Editing a nanobody against a bacterial acetyltransferase

The target is [ribosomal protein bS18]-alanine N-acetyltransferase from Pseudomonadota, with the sequence: MTEADLDAVLKIEYAAFSHPWTRGIFQDALKSYECWLMFEGGQQVGHGVIQVILDEAHLLNITVKPQNQGRGLGLRLLEYLMTRARERRALECFLEVRASNGAAYRLYERYGFNEVGRRRDYYPTAGGREDALVMVCTLLD

The starting binder is a nanobody, numbered sequentially along its chain: QVQLVESGGGLVQAGGSLRLSCAASGFEYGPPVTAWYRQAPGKEREWVAAIFWYRDTTKYADSVKGRFTISRDNAKNTVYLQMNSLKPEDTAVYYCYVLTLLPYWGQGTQVTVSA

Folding the sequences together gives this model.
């Protein structure tokens, strides 16, 4: 991912989330994080952002275009991002997910993430805030 | 608005000690990672120490292991770097770094170790 990709990235991001990452957040992520695009058949279908600090990975964003969801693309993107984390010598990956996002939670559980914590009122909602669930995956083998 | 304020730098003789503080504001929750970096004149910024929130673990660069200790005070939302047995090679500007959704850097505090 580069600065030139952000128009397409934001189009997907805004279609997928009620509280999407902004252009400014992606611009800062490009300076500091690994930012990846996902293509299927030459068409951009998603993106992901990870950070590895020493031996600890953080999955910061994983997004699949709404019309392409439910086809296993989320798992394929997650597998690639976790391969990147292993190549960076990460031993574990942490993430935070909206408590209401059952689909993402099940995706992460299916891959091998386990819930280890909760951050109360972490995410904004239309009428207030909601909790984040904290999940971890061991990146052995 | 996130703000990071480093303090505790200064001039110290070799073998002496200093304690750096990084006070964070604008967070409702402790950040997943807080770290110290340093940059000597004409050199690249290098990592020194980190503390991870999820497992409350600490990590150190080989050059400072056994001499430096990172710790946190959650009530004050402050992370400390205790620097013992200081050497002239430790002379640098020390920066606090915080990982959240966005990376944040402090302005830095000067540490000067005289022979």
């Amino acid at each position: 991912m580069t600065e030139a990709d952000l128009d397409a990235v934001l189009k997907i991001e805004y279609a997928a989330f009620s509280h999407p990452w902004t252009r400014g957040i992606f611009q800062d992520a490009l300076k500091s994080y690994e930012c990846w695009l996902m293509f299927e058949g030459g068409q951009q279908v998603g993106h992901g952002v990870i950070q590895v600090i020493l031996d600890e990975a953080h999955l910061l964003n994983i997004t699949v275009k709404p019309q392409n969801q439910g086809r296993g693309l989320g798992l394929r993107l997650l597998e690639y991002l976790m391969t990147r984390a292993r190549e960076r010598r990460a031993l574990e990956c942490f993430l935070e997910v909206r408590a209401s996002n059952g689909a993402a939670y099940r995706l992460y559980e299916r891959y091998g993430f386990n819930e280890v914590g909760r951050r109360r009122d972490y995410y904004p909602t239309a009428g207030g805030r909601e909790d984040a669930l904290v999940m971890v995956c061991t990146l052995l083998d | 608005q996130v703000q990071l304020v480093e303090s505790g730098g200064g001039l110290v003789q070799a073998g002496g000690s200093l304690r750096l503080s990084c006070a964070a504001s604008g967070f409702e929750y402790g950040p997943p990672v807080t770290a110290w970096y340093r940059q000597a004149p004409g050199k690249e910024r290098e990592w020194v120490a980190a503390i991870f929130w999820y497992r409350d673990t600490t990590k150190y660069a080989d050059s400072v292991k056994g001499r430096f200790t990172i710790s946190r005070d959650n009530a004050k939302n402050t992370v400390y770097l205790q620097m013992n047995s200081l050497k002239p090679e430790d002379t640098a500007v020390y920066y606090c770094y915080v990982l959240t959704l966005l990376p944040y850097w402090g302005q830095g505090t000067q540490v000067t170790v005289s022979a």

Every structure and effect we discuss is a computer prediction, unconfirmed by experiment.

We begin with P32K in the binder's CDR1, a variant predicted to enhance affinity. Proline only grazes target H58, E96 and R119. Lysine lies against target H58 and L60 and forms a salt bridge with E96, so its reach probably fills underused space. Nearby, binder Y29 shifts from target R120 to Y122. This becomes the running best.

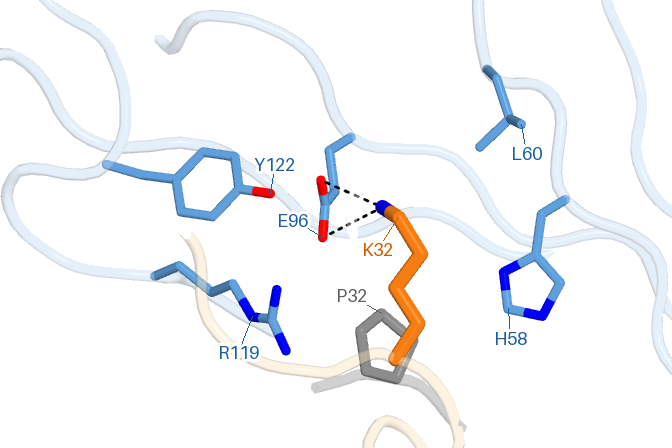
P32K near target H58, L60 and E96, with the old side chain gray, the new one orange and target residues blue. The close-ups each come from a single predicted structure, whose polar contacts are dashed; the text counts only contacts that most of the models share.

In the G30L variant, modelled binding is about as strong as in the running best. Both residues hydrogen-bond to target R119 through the backbone, and the added side chain finds no partner. We keep glycine.

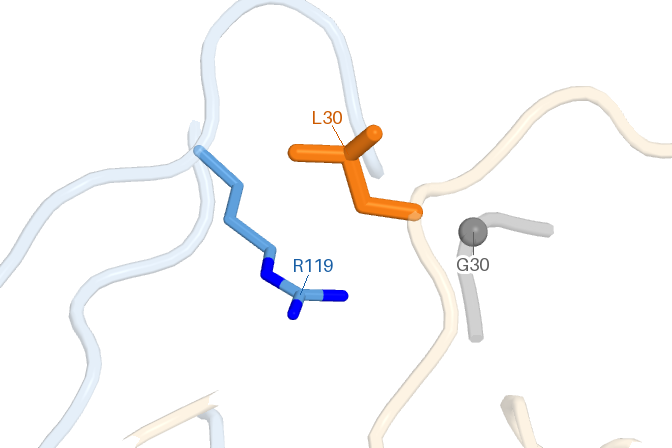
G30L beside target R119.

Here's the takeaway for K32F: predicted binding holds steady. Phenylalanine rests on target H58 and E96, giving up the salt bridge and the L60 contact. Filling this space may therefore matter more than carrying a charge. Lysine stays.

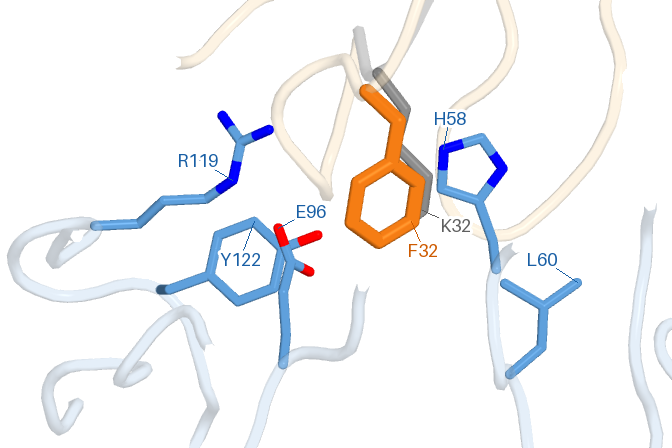
K32F near target H58, L60 and E96.

For Y29L+V33Q, both in CDR1, the computed change in binding is a large decrease. The original tyrosine touches target Y122 and the valine touches target I53. The variant cannot be placed reliably, so we have no new contacts to inspect and cannot divide the blame. Both edits are dropped.

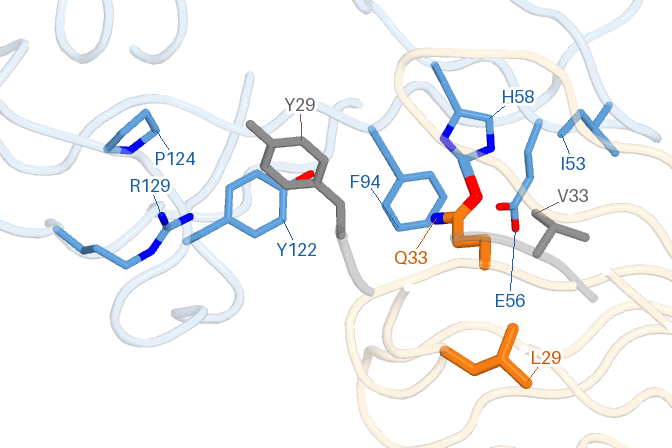
Y29L+V33Q with target I53, H58 and Y122.

The E28T+P103V variant is expected to bind more strongly than the running best. In CDR1, glutamate has no stable partner, whereas threonine's backbone hydrogen-bonds to target R129. In CDR3, valine keeps proline's contacts with target S32 and Y33 and adds a backbone hydrogen bond to Y33. Removing proline frees a backbone amide, which may help, but either edit could supply the gain. Both carry forward.

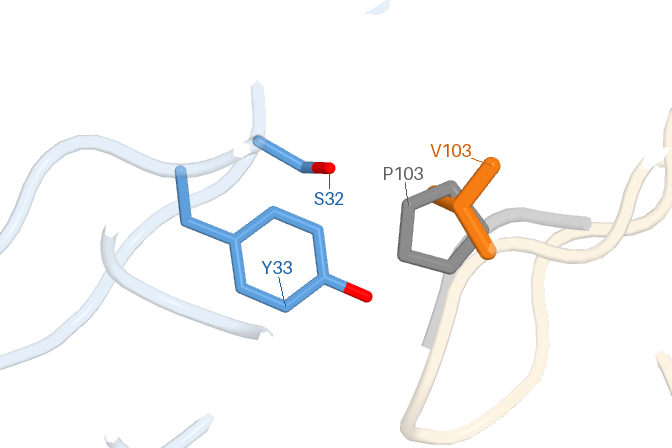
P103V beside target S32 and Y33.

Variant T28I+Y54R is predicted to lower affinity sharply. Beforehand, binder T28 bonds to target R129, while Y54 in CDR2 sits among target H58, F94, E96, R119 and V134, hydrogen-bonding to E96 and R119. No dependable arrangement emerges afterward. Arginine may suit this partly aromatic site poorly, though its effect is not isolated. We take neither edit.

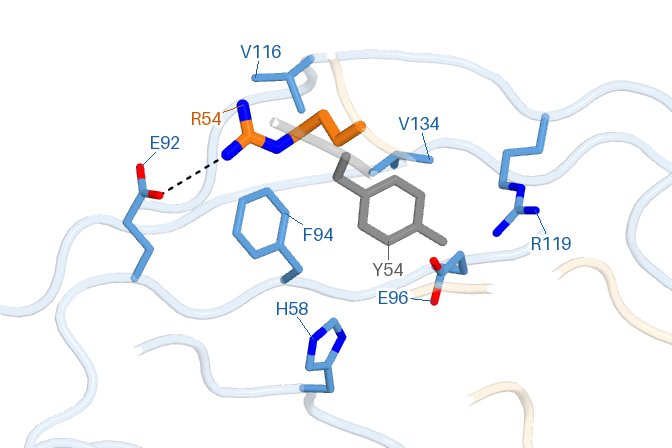
Y54R among target H58, F94, E96, R119 and V134.

In the L99S variant, the modelled hold on the target is stronger than in the running best. This CDR3 leucine touches target Y33, Q51 and H58, and serine trades those contacts for a hydrogen bond to Q51. A small polar group seems to suit these polar neighbors, even though some hydrogen bonds elsewhere disappear. We adopt serine.

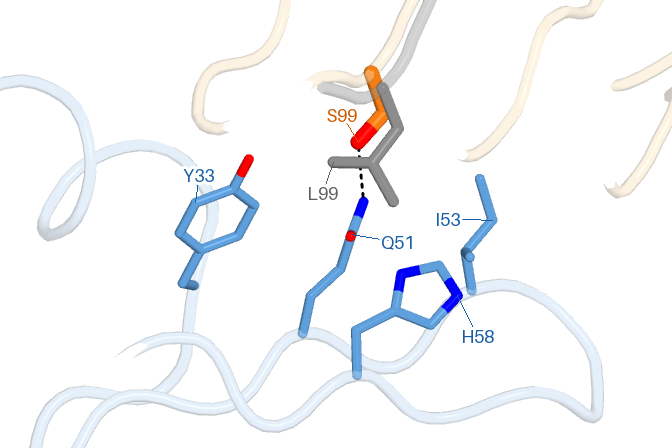
L99S near target Y33, Q51 and H58.

The takeaway for V33L+Y97S is that predicted binding deteriorates badly. Binder V33 and Y97 both lean on target I53, and Y97 also hydrogen-bonds to target Q51. Enlarging one while shrinking the other could spoil that shared fit, but the variant's placement is too uncertain to tell. We discard the pair.

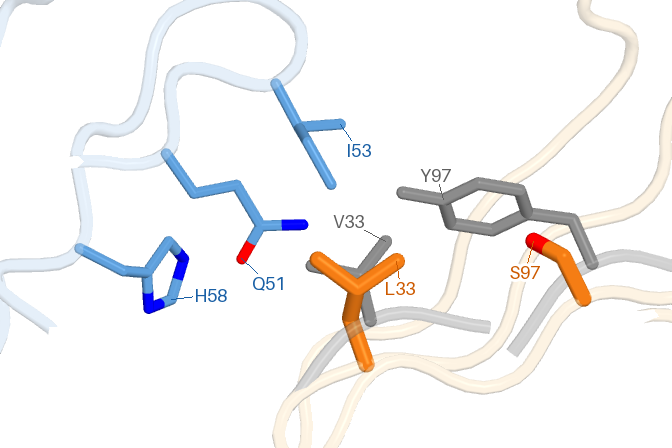
V33L+Y97S around target Q51, I53 and H58.

For V103L, computed binding decreases. Leucine touches target S32 and Y33 just as valine does, but binder Y97 loses its hydrogen bond to target Q51. The longer side chain may nudge CDR3 out of position, and we retain valine.

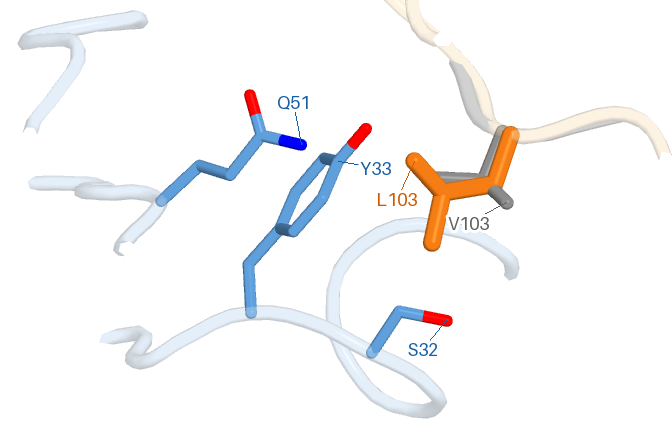
V103L with target S32, Y33 and Q51.

We expect the T58L+L102M variant to show stronger binding than the running best. Binder position 58, in CDR2, makes no lasting contact before or after. Methionine at 102 meets target I25 and D28, as leucine does. Elsewhere, binder F52 gains contact with target I53, and the backbone of binder V103 bonds to target D28. Flexible methionine might let CDR3 settle, but neither edit is tested alone. Both join the running best.

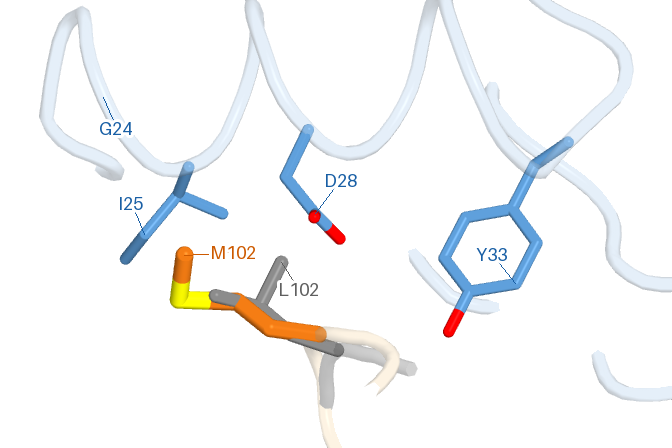
L102M near target G24, I25 and D28.

Variant Y54F+V103P comes out as affinity-lowering in the prediction. Phenylalanine preserves the ring's packing but lacks the hydroxyl that bonds to target E96. Proline still touches target S32 and Y33 but loses the backbone bond to D28. Either loss could matter, as could binder K32 slipping from target L60 and Y122. Neither edit is kept.

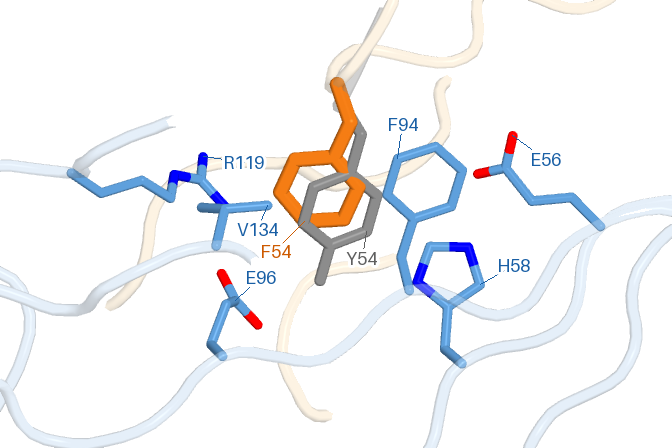
Y54F among target H58, F94, E96 and V134.

In the L101A variant, modelled binding is far weaker than in the running best. This CDR3 leucine covers target W21 and I25, and its backbone bonds to target Y33. Alanine merely brushes target Y33 and L60, and is apparently too short to cover the hydrophobic patch. Leucine stays.

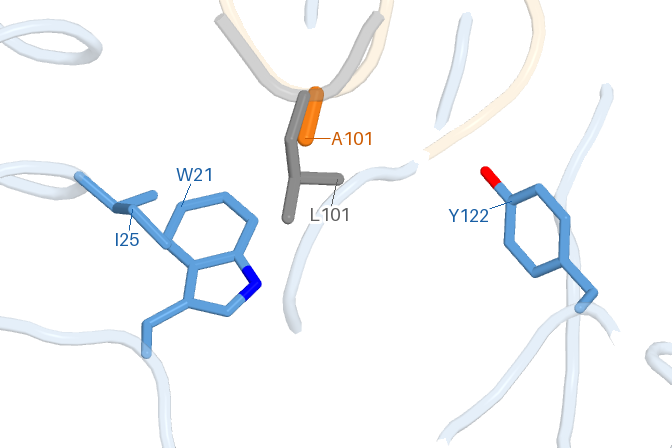
L101A beside target W21 and I25.

Here's what to remember about Y97G: predicted binding falls steeply. Tyrosine offers packing to target I53 and a hydrogen bond to Q51, and glycine offers neither. Contacts also vanish in CDR1 and at binder V103, suggesting that this tyrosine helps seat the whole nanobody. We keep it.

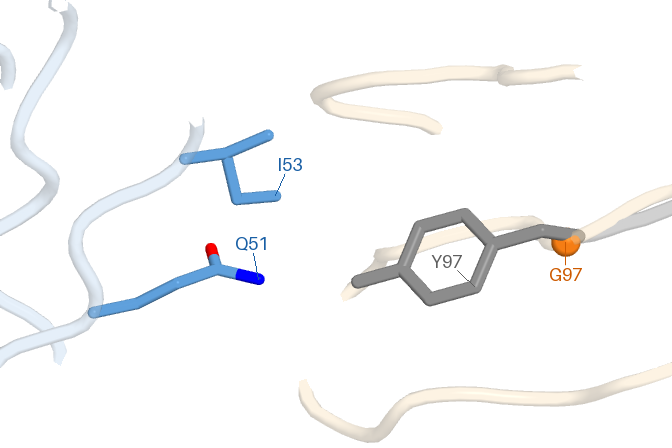
Y97G beside target Q51 and I53.

For S99R+V103R, the calculation gives a large drop in binding. Binder R99 keeps serine's bond to target Q51 and reaches Y33 and H58, while R103 adds a salt bridge to target D28 and a hydrogen bond to S32. Yet binder Y97 loses both target Q51 and I53. The bulky arginines may displace something more valuable than they add, and we leave both behind.

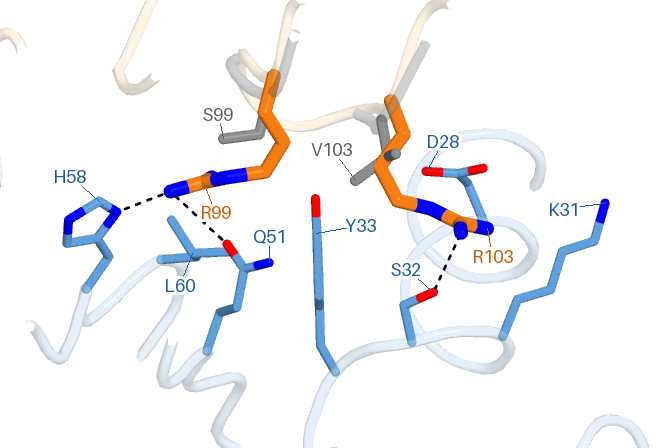
S99R+V103R with target D28, S32, Y33, Q51 and H58.

The V103K variant is expected to bind more weakly than the running best. Compared with valine, lysine adds a salt bridge to target D28 and hydrogen bonds to D28 and S32. But binder Y97 again loses its bond to target Q51, as it does with leucine here, pointing to length more than charge. Valine remains.

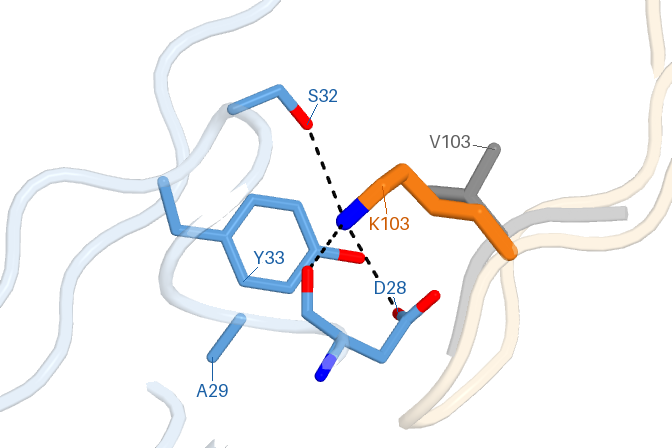
V103K near target D28, S32 and Y33.

Variant V103S is predicted to roughly preserve affinity. Serine gives up valine's packing on target S32 and Y33, keeps the backbone bond to D28 and hydrogen-bonds to Y33. Binder Y97 keeps its contacts, which fits the idea that small size matters here. The running best is unchanged.

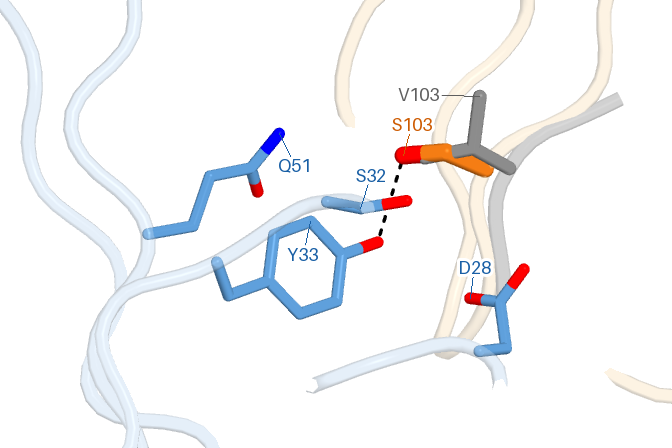
V103S near target D28, S32 and Y33.

In the Y29N+S99N variant, the modelled association is weaker than in the running best. Binder N29 retains tyrosine's contact with target Y122 but loses P124. Binder N99 bonds to target Y33 as well as serine's partner, Q51. Meanwhile, binder K32 loses target L60 and its salt bridge with E96. A loosened CDR1 is plausible, though either edit could be responsible. We adopt neither.

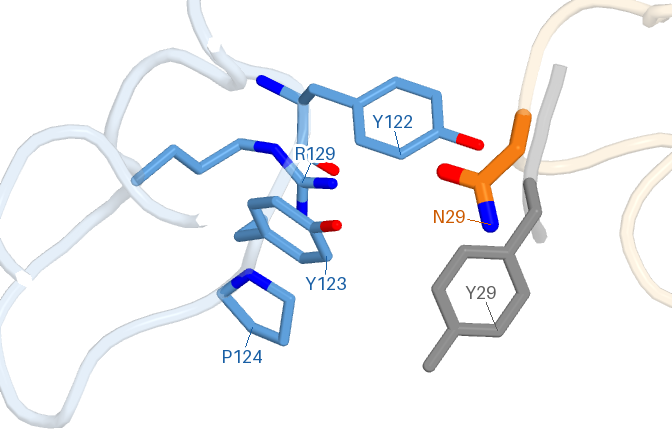
Y29N beside target Y122 and P124.

The message for F52I+Y54I is that predicted binding deteriorates greatly. In CDR2, F52 lies across target I53, L54 and E56, while Y54 engages target H58, F94, E96 and V134. Branched isoleucines may be poor substitutes for flat rings, but there is no trustworthy structure to check and no way to separate the edits. Both rings stay.

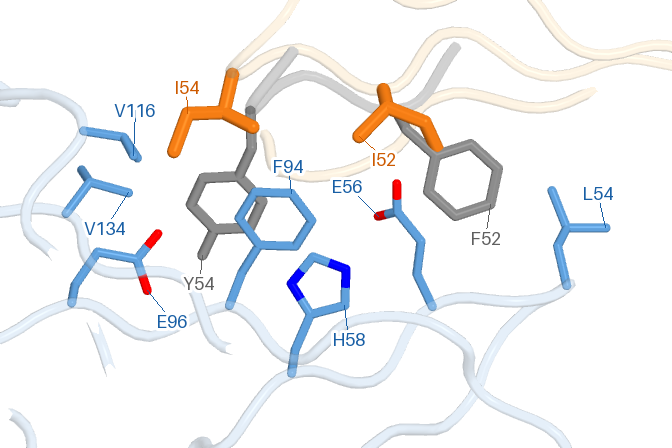
F52I+Y54I with target L54, E56, H58, F94 and E96.

The overall best design carries E28T+P32K+T58L+L99S+L102M+P103V. Its interface is modelled with confidence, and it is predicted to bind far better than the start.

Its sequence is: QVQLVESGGGLVQAGGSLRLSCAASGFTYGPKVTAWYRQAPGKEREWVAAIFWYRDTLKYADSVKGRFTISRDNAKNTVYLQMNSLKPEDTAVYYCYVSTLMVYWGQGTQVTVSA

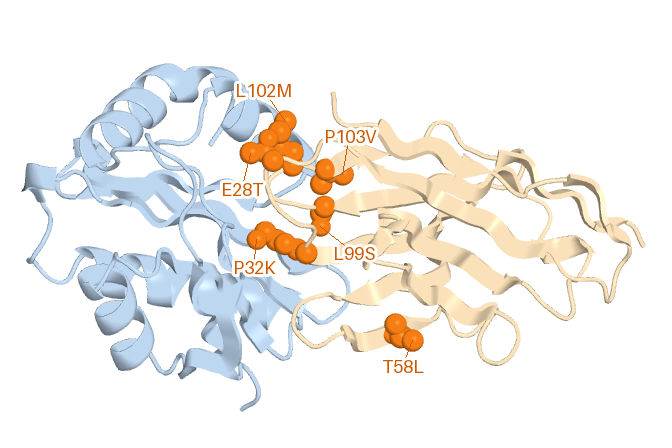
The whole final complex, with the target pale blue, the binder pale orange and side chains that differ from the start as orange spheres.

So what does this target want from a binder? The predictions most clearly favor a substantial hydrophobic side chain at binder 101, covering target W21 and I25, and tyrosine at binder 97, meeting target Q51 and I53. They also favor keeping the binder's aromatic Y29, F52 and Y54 and its compact V33, although that evidence comes only from paired edits.

Around those anchors, the predictions favor a side chain at binder 32 that reaches target H58 and E96, with lysine and phenylalanine doing about equally well. They prefer a small polar residue at binder 99, facing target Q51, and a compact one such as valine or serine at binder 103. They argue against trimming the anchors and against long side chains at 103, where even a new salt bridge comes with a disturbed Y97 and weaker predicted binding.